# Shaping a minibinder interface on a DUF72 protein

The target was a DUF72 domain-containing protein from Burkholderiaceae, and the sequence used may represent a single domain of it. Its binding site combined a β-strand available for backbone pairing with neighboring helices that carried both nonpolar and polar side chains.

Target sequence: MLFQFAPWISTGPRDKSHVRHCADRMTPYLRAFEFRNASWLDDRHRESTLAFEREHGLVHVVMDAPEGVPNRAHTVWEATSPELVIVRLHGRNAKTWSGSTTAAGRFNYDYTARELEEIAVPVREIAKRAGRTHVVFNNCFEDAAQRNAHSMIRILQQERFESIRVVHL

Starting minibinder, 75 residues: QRDRLFVEAPLDARSARRLLKNSDDFQAVLEFTRREGDVQVEAYRLYDKDGRLYSYLNVLRDPEGMSAVMYVELN

A model of the two together, with the target as the first chain:
Amino acid sequence: MLFQFAPWISTGPRDKSHVRHCADRMTPYLRAFEFRNASWLDDRHRESTLAFEREHGLVHVVMDAPEGVPNRAHTVWEATSPELVIVRLHGRNAKTWSGSTTAAGRFNYDYTARELEEIAVPVREIAKRAGRTHVVFNNCFEDAAQRNAHSMIRILQQERFESIRVVHL
Amino acid sequence: QRDRLFVEAPLDARSARRLLKNSDDFQAVLEFTRREGDVQVEAYRLYDKDGRLYSYLNVLRDPEGMSAVMYVELN
Repeated sequence: MLFQFAPWISTGPRDKSHVRHCADRMTPYLRAFEFRNASWLDDRHRESTLAFEREHGLVHVVMDAPEGVPNRAHTVWEATSPELVIVRLHGRNAKTWSGSTTAAGRFNYDYTARELEEIAVPVREIAKRAGRTHVVFNNCFEDAAQRNAHSMIRILQQERFESIRVVHL
Repeated sequence: QRDRLFVEAPLDARSARRLLKNSDDFQAVLEFTRREGDVQVEAYRLYDKDGRLYSYLNVLRDPEGMSAVMYVELN
């Protein structure tokens, strides 16, 4: 179960209490928390946020998003649950990240092969630290998410690539 | 034991229907159905022509239409 907190939910006292309340009430379920506010994983708060996630058995979400945008959540390659890590790829369109009224506008991006190869390196490493790792494409330029997923599969695994490419989606 | 790796991508309704209808290239086998509010989730295993597990497919149906998420396990 993924909880995606709004960009204005920060490490301030009221917002921390809200996030903790959500964690406490949902203990029977494996929960993933995705933080979009930069304060959660900045140098000052990163260790305490990761400790909170570990304490509650929460799944850490590694977020890929545009560089150099205001209030960008930091990309932190850590596993906080032995069961699952999620890597969510939102695209790197800095131009539309803050200004779009739709998810399609915000996540309008087509990853290059080079970008996917660079992301695959830490993906392989973090996969050793959890029972499962899910690489989730959330970029929504035309069919880019589907094409980028097939490219990532080929980068990460040899034999399955050919059977995947045969599928007409 | 550890390091099970999945790649997930959304599928539109056309792509999902194609996979569900395909008899020569793939066989979709329904494992279970669950309801989450107004959304019905149908969980499929997708097998290739040699009987090998190719992917998992979750089909989402709501009053607005149909969409899907495909999961490919690597290794």

Every structure and binding effect described here was computed, not measured. Each design was made from, and compared with, the best one so far, called the working design. Residues numbered up to 75 belong to the binder, and those above 120 to the target.

## Strands 1 and 5 and their surroundings

In the starting model, binder strand 1 ran alongside the target strand, joined to it by backbone hydrogen bonds from R4, F6 and E8. On binder strand 5, V72 and L74 lay against the target helix bearing I153.

The first design, L5->E + L11->V, gave a large predicted loss. Both positions lay on strand 1, where L5 had nestled among target V123, T133 and L156, and L11 had rested on Q146. The variant could not be placed reliably on the target. A carboxylate in the mostly nonpolar surroundings of position 5 was a plausible cause, although the shorter side chain at 11 may have contributed.

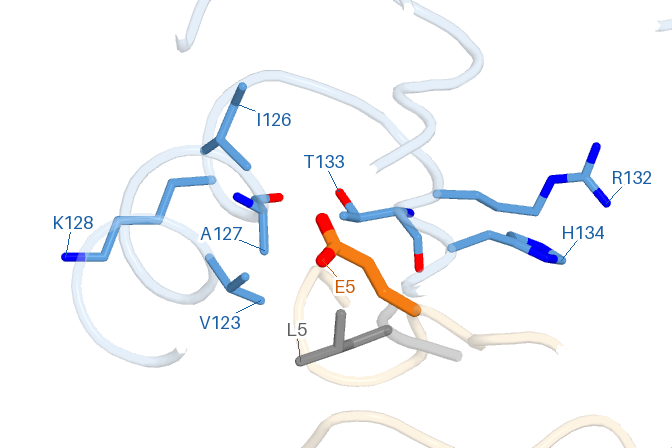
L5->E is overlaid on the earlier pose near target V123, A127 and T133, with the old side chain gray, the new one orange and target residues blue. Dashes in these pictures mark polar contacts in a single prediction; the text follows the consensus of the predictions, so the two can differ.

With D3->Y + E8->W + Y54->V, predicted affinity decreased sharply. Loop residue D3 had touched target A127, and Y54 on strand 4 had met I164 and V167. E8 had hydrogen-bonded to H134 and leaned on V136. No dependable complex emerged. A bulky indole at position 8 may have disturbed the strand pairing, but the effects of the three substitutions could not be separated.

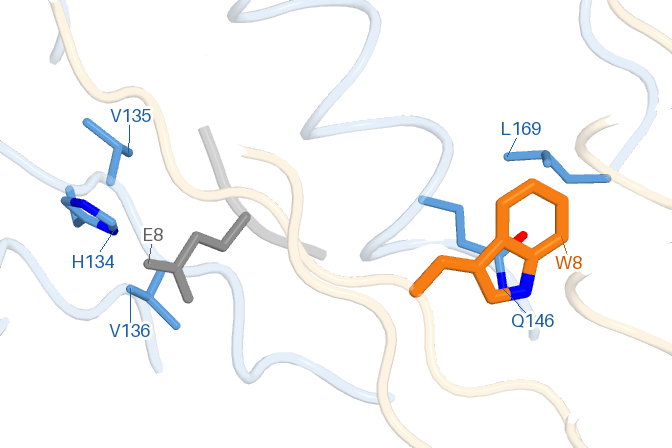
E8->W is superimposed on the earlier pose beside target H134, V135 and V136.

E73->N underperformed the working design in silico. This strand 5 glutamate had made no persistent contact with the target, yet replacing it with a shorter, neutral amide left the binding mode uncertain. The contacts did not explain the result.

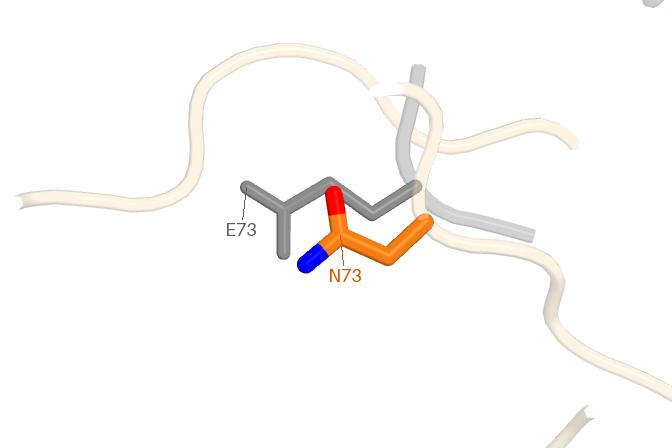
E73->N is shown with no target residue near enough to draw.

S15->Y + L74->H brought a large predicted loss. S15, in helix 1, had hydrogen-bonded to the backbone of target L169, while L74 had fitted against I153, L156 and Q157. The model gave no trustworthy arrangement for the variant. Tyrosine may have been too large for the serine's place, or histidine too polar for a largely aliphatic patch.

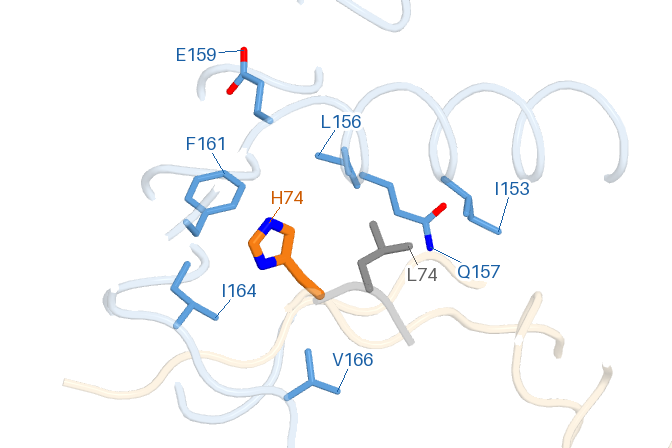
L74->H appears with target residues including I153, L156 and Q157.

Predicted affinity fell steeply with R4->L + E8->K + N75->L. R4 had lain along target R132, E8 had hydrogen-bonded to H134, and the terminal N75 had only grazed Q157. Lysine reversed the charge at position 8 and cannot accept a hydrogen bond as glutamate does. That offered one possible explanation, but there was no reliable structure against which to check it.

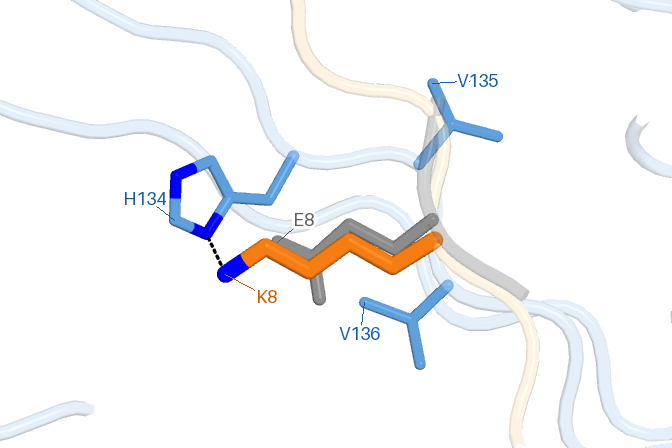
E8->K is shown next to target H134, V135 and V136.

A9->R + E73->D produced a predicted loss. A9 on strand 1 had lightly brushed target A145, Q146 and A149, whereas E73 had no lasting partner. The variant's position on the target was unresolved. Arginine might have crowded the space around the alanine, but because E73->N alone had been unfavorable, the aspartate could not be assumed harmless.

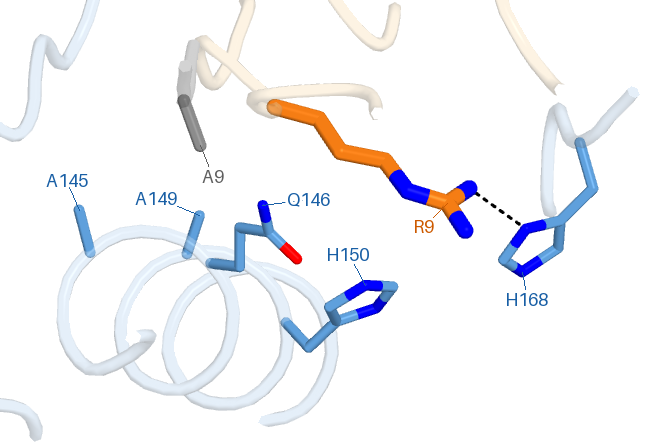
A9->R is drawn with target A145, Q146, A149 and H150.

R4->L + L74->Y underperformed by a wide margin in silico. The substitutions replaced the side chain beside target R132 and put an aromatic ring where leucine had met I153, L156 and Q157. No convincing complex was obtained. Together with the histidine design, this suggested that rings suited position 74 poorly, though R4->L had also appeared in two large predicted losses. The starting sequence remained the working design.

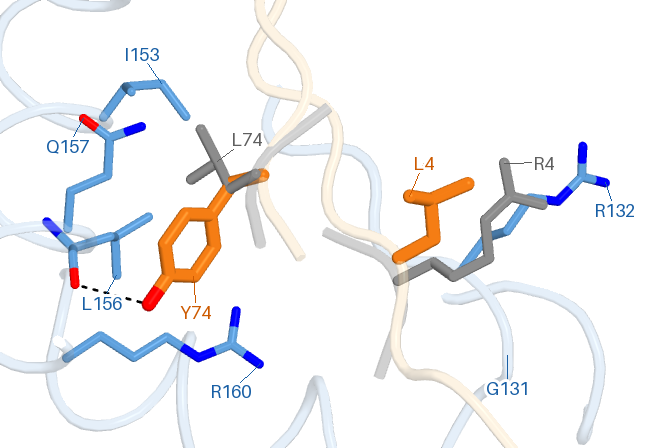
R4->L + L74->Y is shown with target G131, R132, I153, L156 and Q157.

## The N-terminal loop and the start of strand 1

D3->P gave a predicted gain and entered the working design. Aspartate had rested on target A127 and shared a backbone hydrogen bond with A130, while proline only skimmed A127, K128, A130 and G131. Closer contact therefore did not account for the gain. Proline restricts backbone motion, and it may have steadied the loop leading into strand 1.

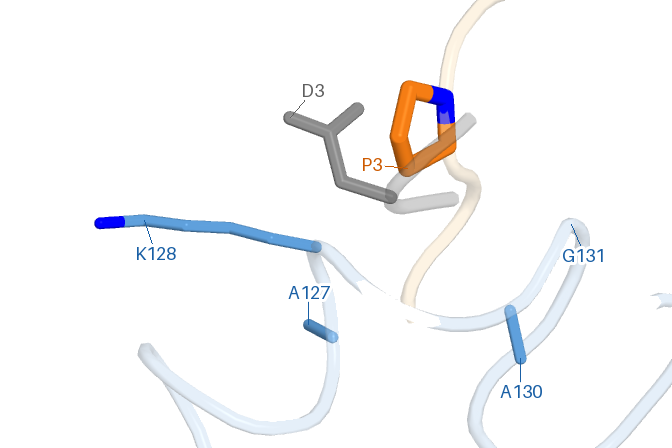
D3->P is seen beside target A127, K128, A130 and G131.

With L5->Y, predicted affinity decreased. In the working design, leucine had sat against target V123 and T133. Tyrosine reached A127 and L156 as well, but the binder shifted, losing the hydrogen bonds from R4 to G131 and from E8 to H134. Binder R2 also came near the like-charged target R160. The larger ring apparently found room at the expense of the strand pairing, and leucine was retained.

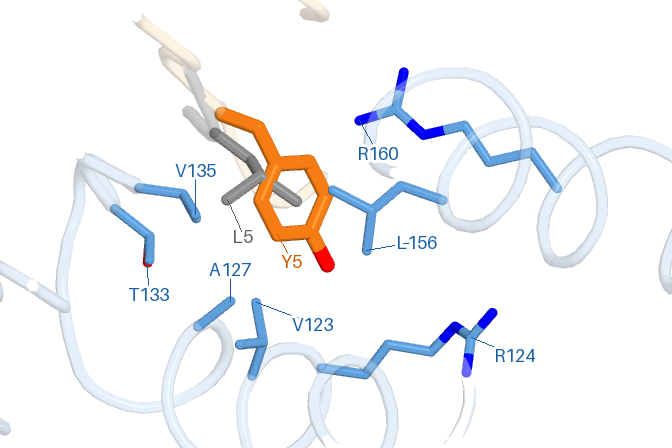
L5->Y is shown among target V123, A127, T133, L156 and R160.

F6->I underperformed in silico and was not kept. Like phenylalanine, isoleucine formed backbone hydrogen bonds with target T133 and V135 and touched H134, although binder E8 no longer lay snugly against that histidine. With such similar contacts, the explanation was tentative: a flat aromatic ring may have complemented H134 better than a branched aliphatic group.

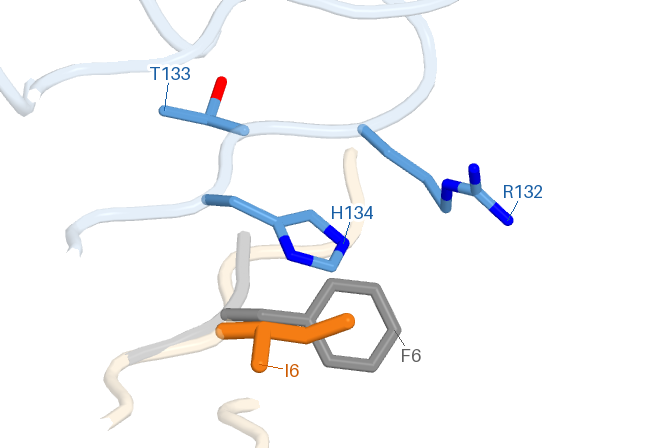
F6->I appears alongside target R132, T133 and H134.

## The sheet facing the target helix

F26->Y + Q27->K + L74->I outperformed the working design in silico, and all three substitutions were carried forward. Positions 26 and 27, on strand 2, had no consistent target contact before or after. Isoleucine at 74 kept leucine's partners, I153, L156 and Q157, preserving the aliphatic match. The binder shifted, so that L5 reached A127 and the P10 backbone hydrogen-bonded to Q146, while E8 lost some contact with H134. Better seating may have produced the gain, but no single substitution could be credited.

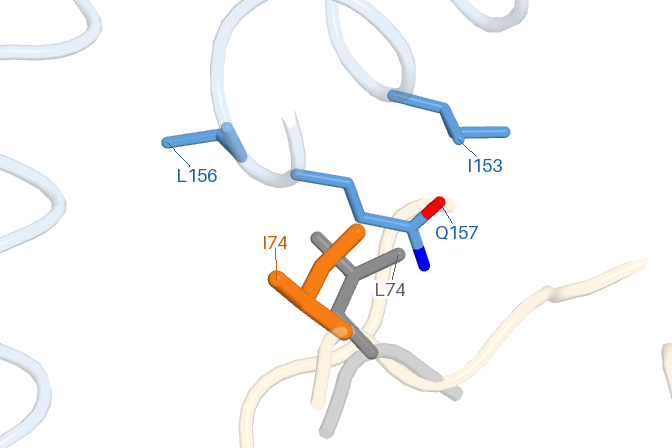
L74->I is drawn against target I153, L156 and Q157.

Predicted affinity increased with V72->A, which joined the working design. Alanine still touched target I153 from strand 5, as valine had, and the binder moved again. E8 settled back against H134 and L19 in helix 1 met Q146, while P10 exchanged its A145 contact and Q146 hydrogen bond for contact with V136. The smaller side chain probably allowed the sheet to sit more comfortably against the helix.

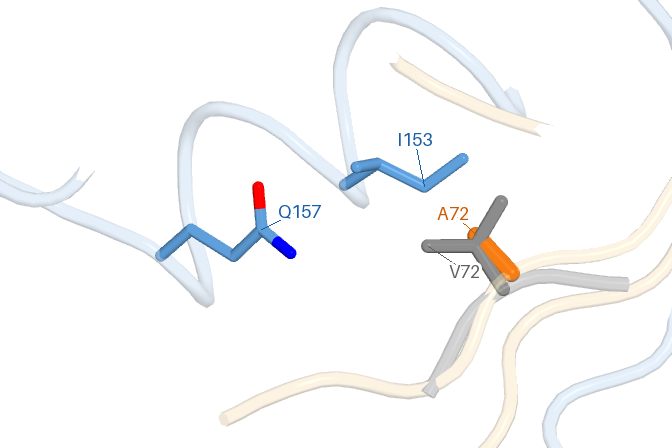
V72->A is shown with target I153 and Q157.

D48->N left predicted affinity essentially unchanged and was not adopted. Aspartate on strand 3 had formed a salt bridge with target R154, whereas asparagine made only glancing contact with H150. Binder R52 also ceased to lie near R154, so the loss of an attraction may have been offset by relief of a repulsion.

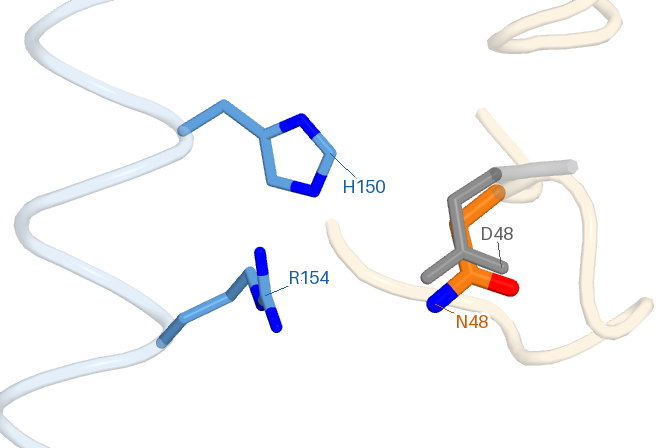
D48->N is seen near target H150 and R154.

Y54->I performed about as well as the working design in silico, so tyrosine stayed. Both side chains rested on target H150 from strand 4. With isoleucine in place, binder Y26 and S55 formed hydrogen bonds to H150, and R52 was no longer close to R154. However, M70 lost contact with A149 and E8 sat less closely on H134, changes that may have cancelled any benefit.

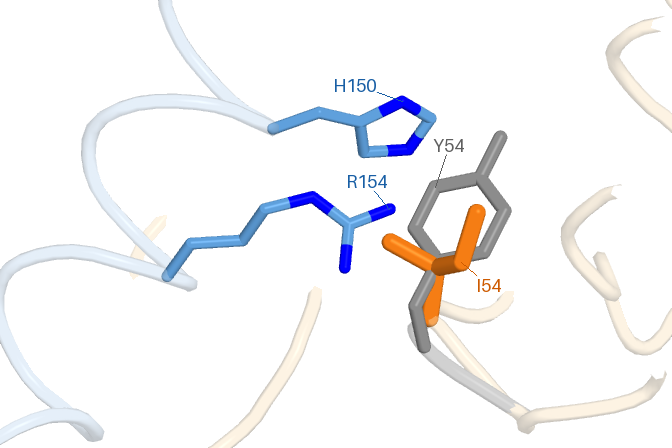
Y54->I is shown near target H150 and R154, with the old binder overlaid on the new pose.

Y54->V + L60->R yielded a predicted gain and became the working design. Where tyrosine had pressed on target H150, valine only brushed H150 and I153. Position 60, also on strand 4, had no regular target contact as either residue. Y26 and S55 gained hydrogen bonds to H150, while R154 lost both its salt bridge with D48 and its proximity to R52, and E8 loosened against H134.

A smaller residue at 54 seemed to give those hydroxyl groups access to the histidine. Yet Y54->I had produced the same hydrogen bonds without a gain, so the difference could have come from valine, from R60 or from both. Y54->V had also been part of an early large predicted loss, a reminder that a combined result does not judge each of its members.

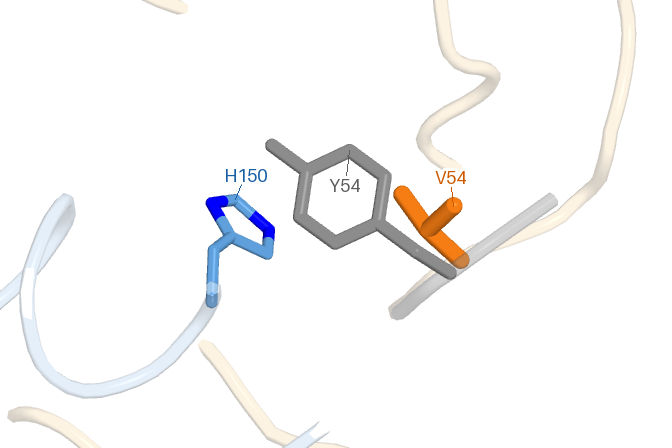
Y54->V appears beside target H150.

## The chain ends and adjoining strands

P3->N + N75->R made no appreciable difference to predicted affinity and was not carried forward. Where proline had made only light contact, asparagine hydrogen-bonded to the backbone of target A127 and K128. At the other end, arginine lost the faint contact of N75 with Q157. Either these loop positions tolerated both changes or opposing effects balanced.

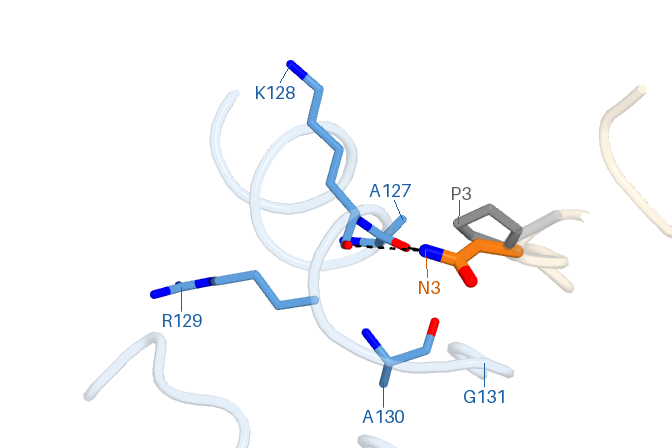
P3->N is drawn with target A127 through G131.

With A9->M + I74->V, predicted affinity decreased. Alanine had rested on target A145, whereas methionine extended to Q146 and A149. Valine retained isoleucine's partners, I153, L156 and Q157, with a smaller side chain. As the binder shifted, E8 and Y71 closed on H134 and P10 on A145, but L5 parted from A127, V7 parted from M152, and S15 lost its hydrogen bond to the E142 backbone. Added bulk at 9 may have displaced strand 1, consistent with the earlier arginine design, although neither design tested that position alone.

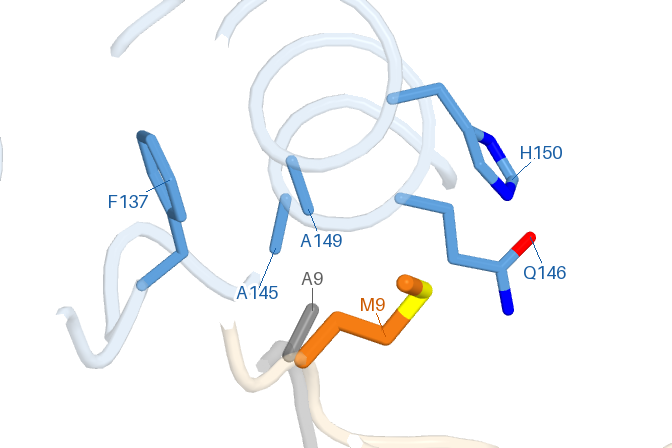
A9->M is shown among target F137, A145, Q146, A149 and H150.

## The interface as a whole

The best design carried D3->P + F26->Y + Q27->K + Y54->V + L60->R + V72->A + L74->I, and it far outperformed the starting design in silico. Its interface was modelled with confidence.

Final sequence: QRPRLFVEAPLDARSARRLLKNSDDYKAVLEFTRREGDVQVEAYRLYDKDGRLVSYLNVRRDPEGMSAVMYAEIN

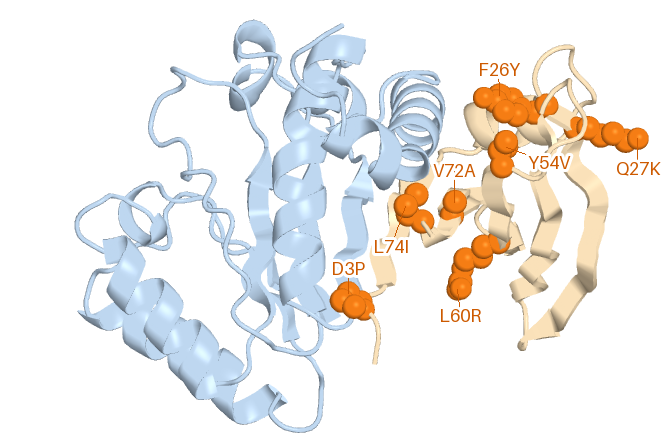
The final complex is shown with the target pale blue, the binder pale orange and the side chains that differ from the start as orange spheres.

The predictions favored a binder whose positions 4, 6 and 8 paired through the backbone with target G131, T133, V135 and F137. Along that strand, the best design held leucine at 5 against V123, A127 and L156, and valine at 7 against F137, A149, M152 and I153. An aromatic ring at 6 and a hydrogen-bonding glutamate at 8 met H134, and position 9 stayed small.

Against the target helix, the predictions favored alanine at 72 and an aliphatic side chain at 74, isoleucine in the best design. A compact residue at 54 accompanied hydrogen bonds from Y26 and S55 to H150, while the salt bridge to R154 appeared dispensable. In the N-terminal loop, proline was preferred to aspartate at 3.

The clearest predicted liabilities, each tested alone, were tyrosine at 5, isoleucine at 6 and asparagine at 73. With less certainty, the combined designs argued for avoiding a charge at 5, a bulky or positive residue at 8, a long side chain at 9 and a ring at 74.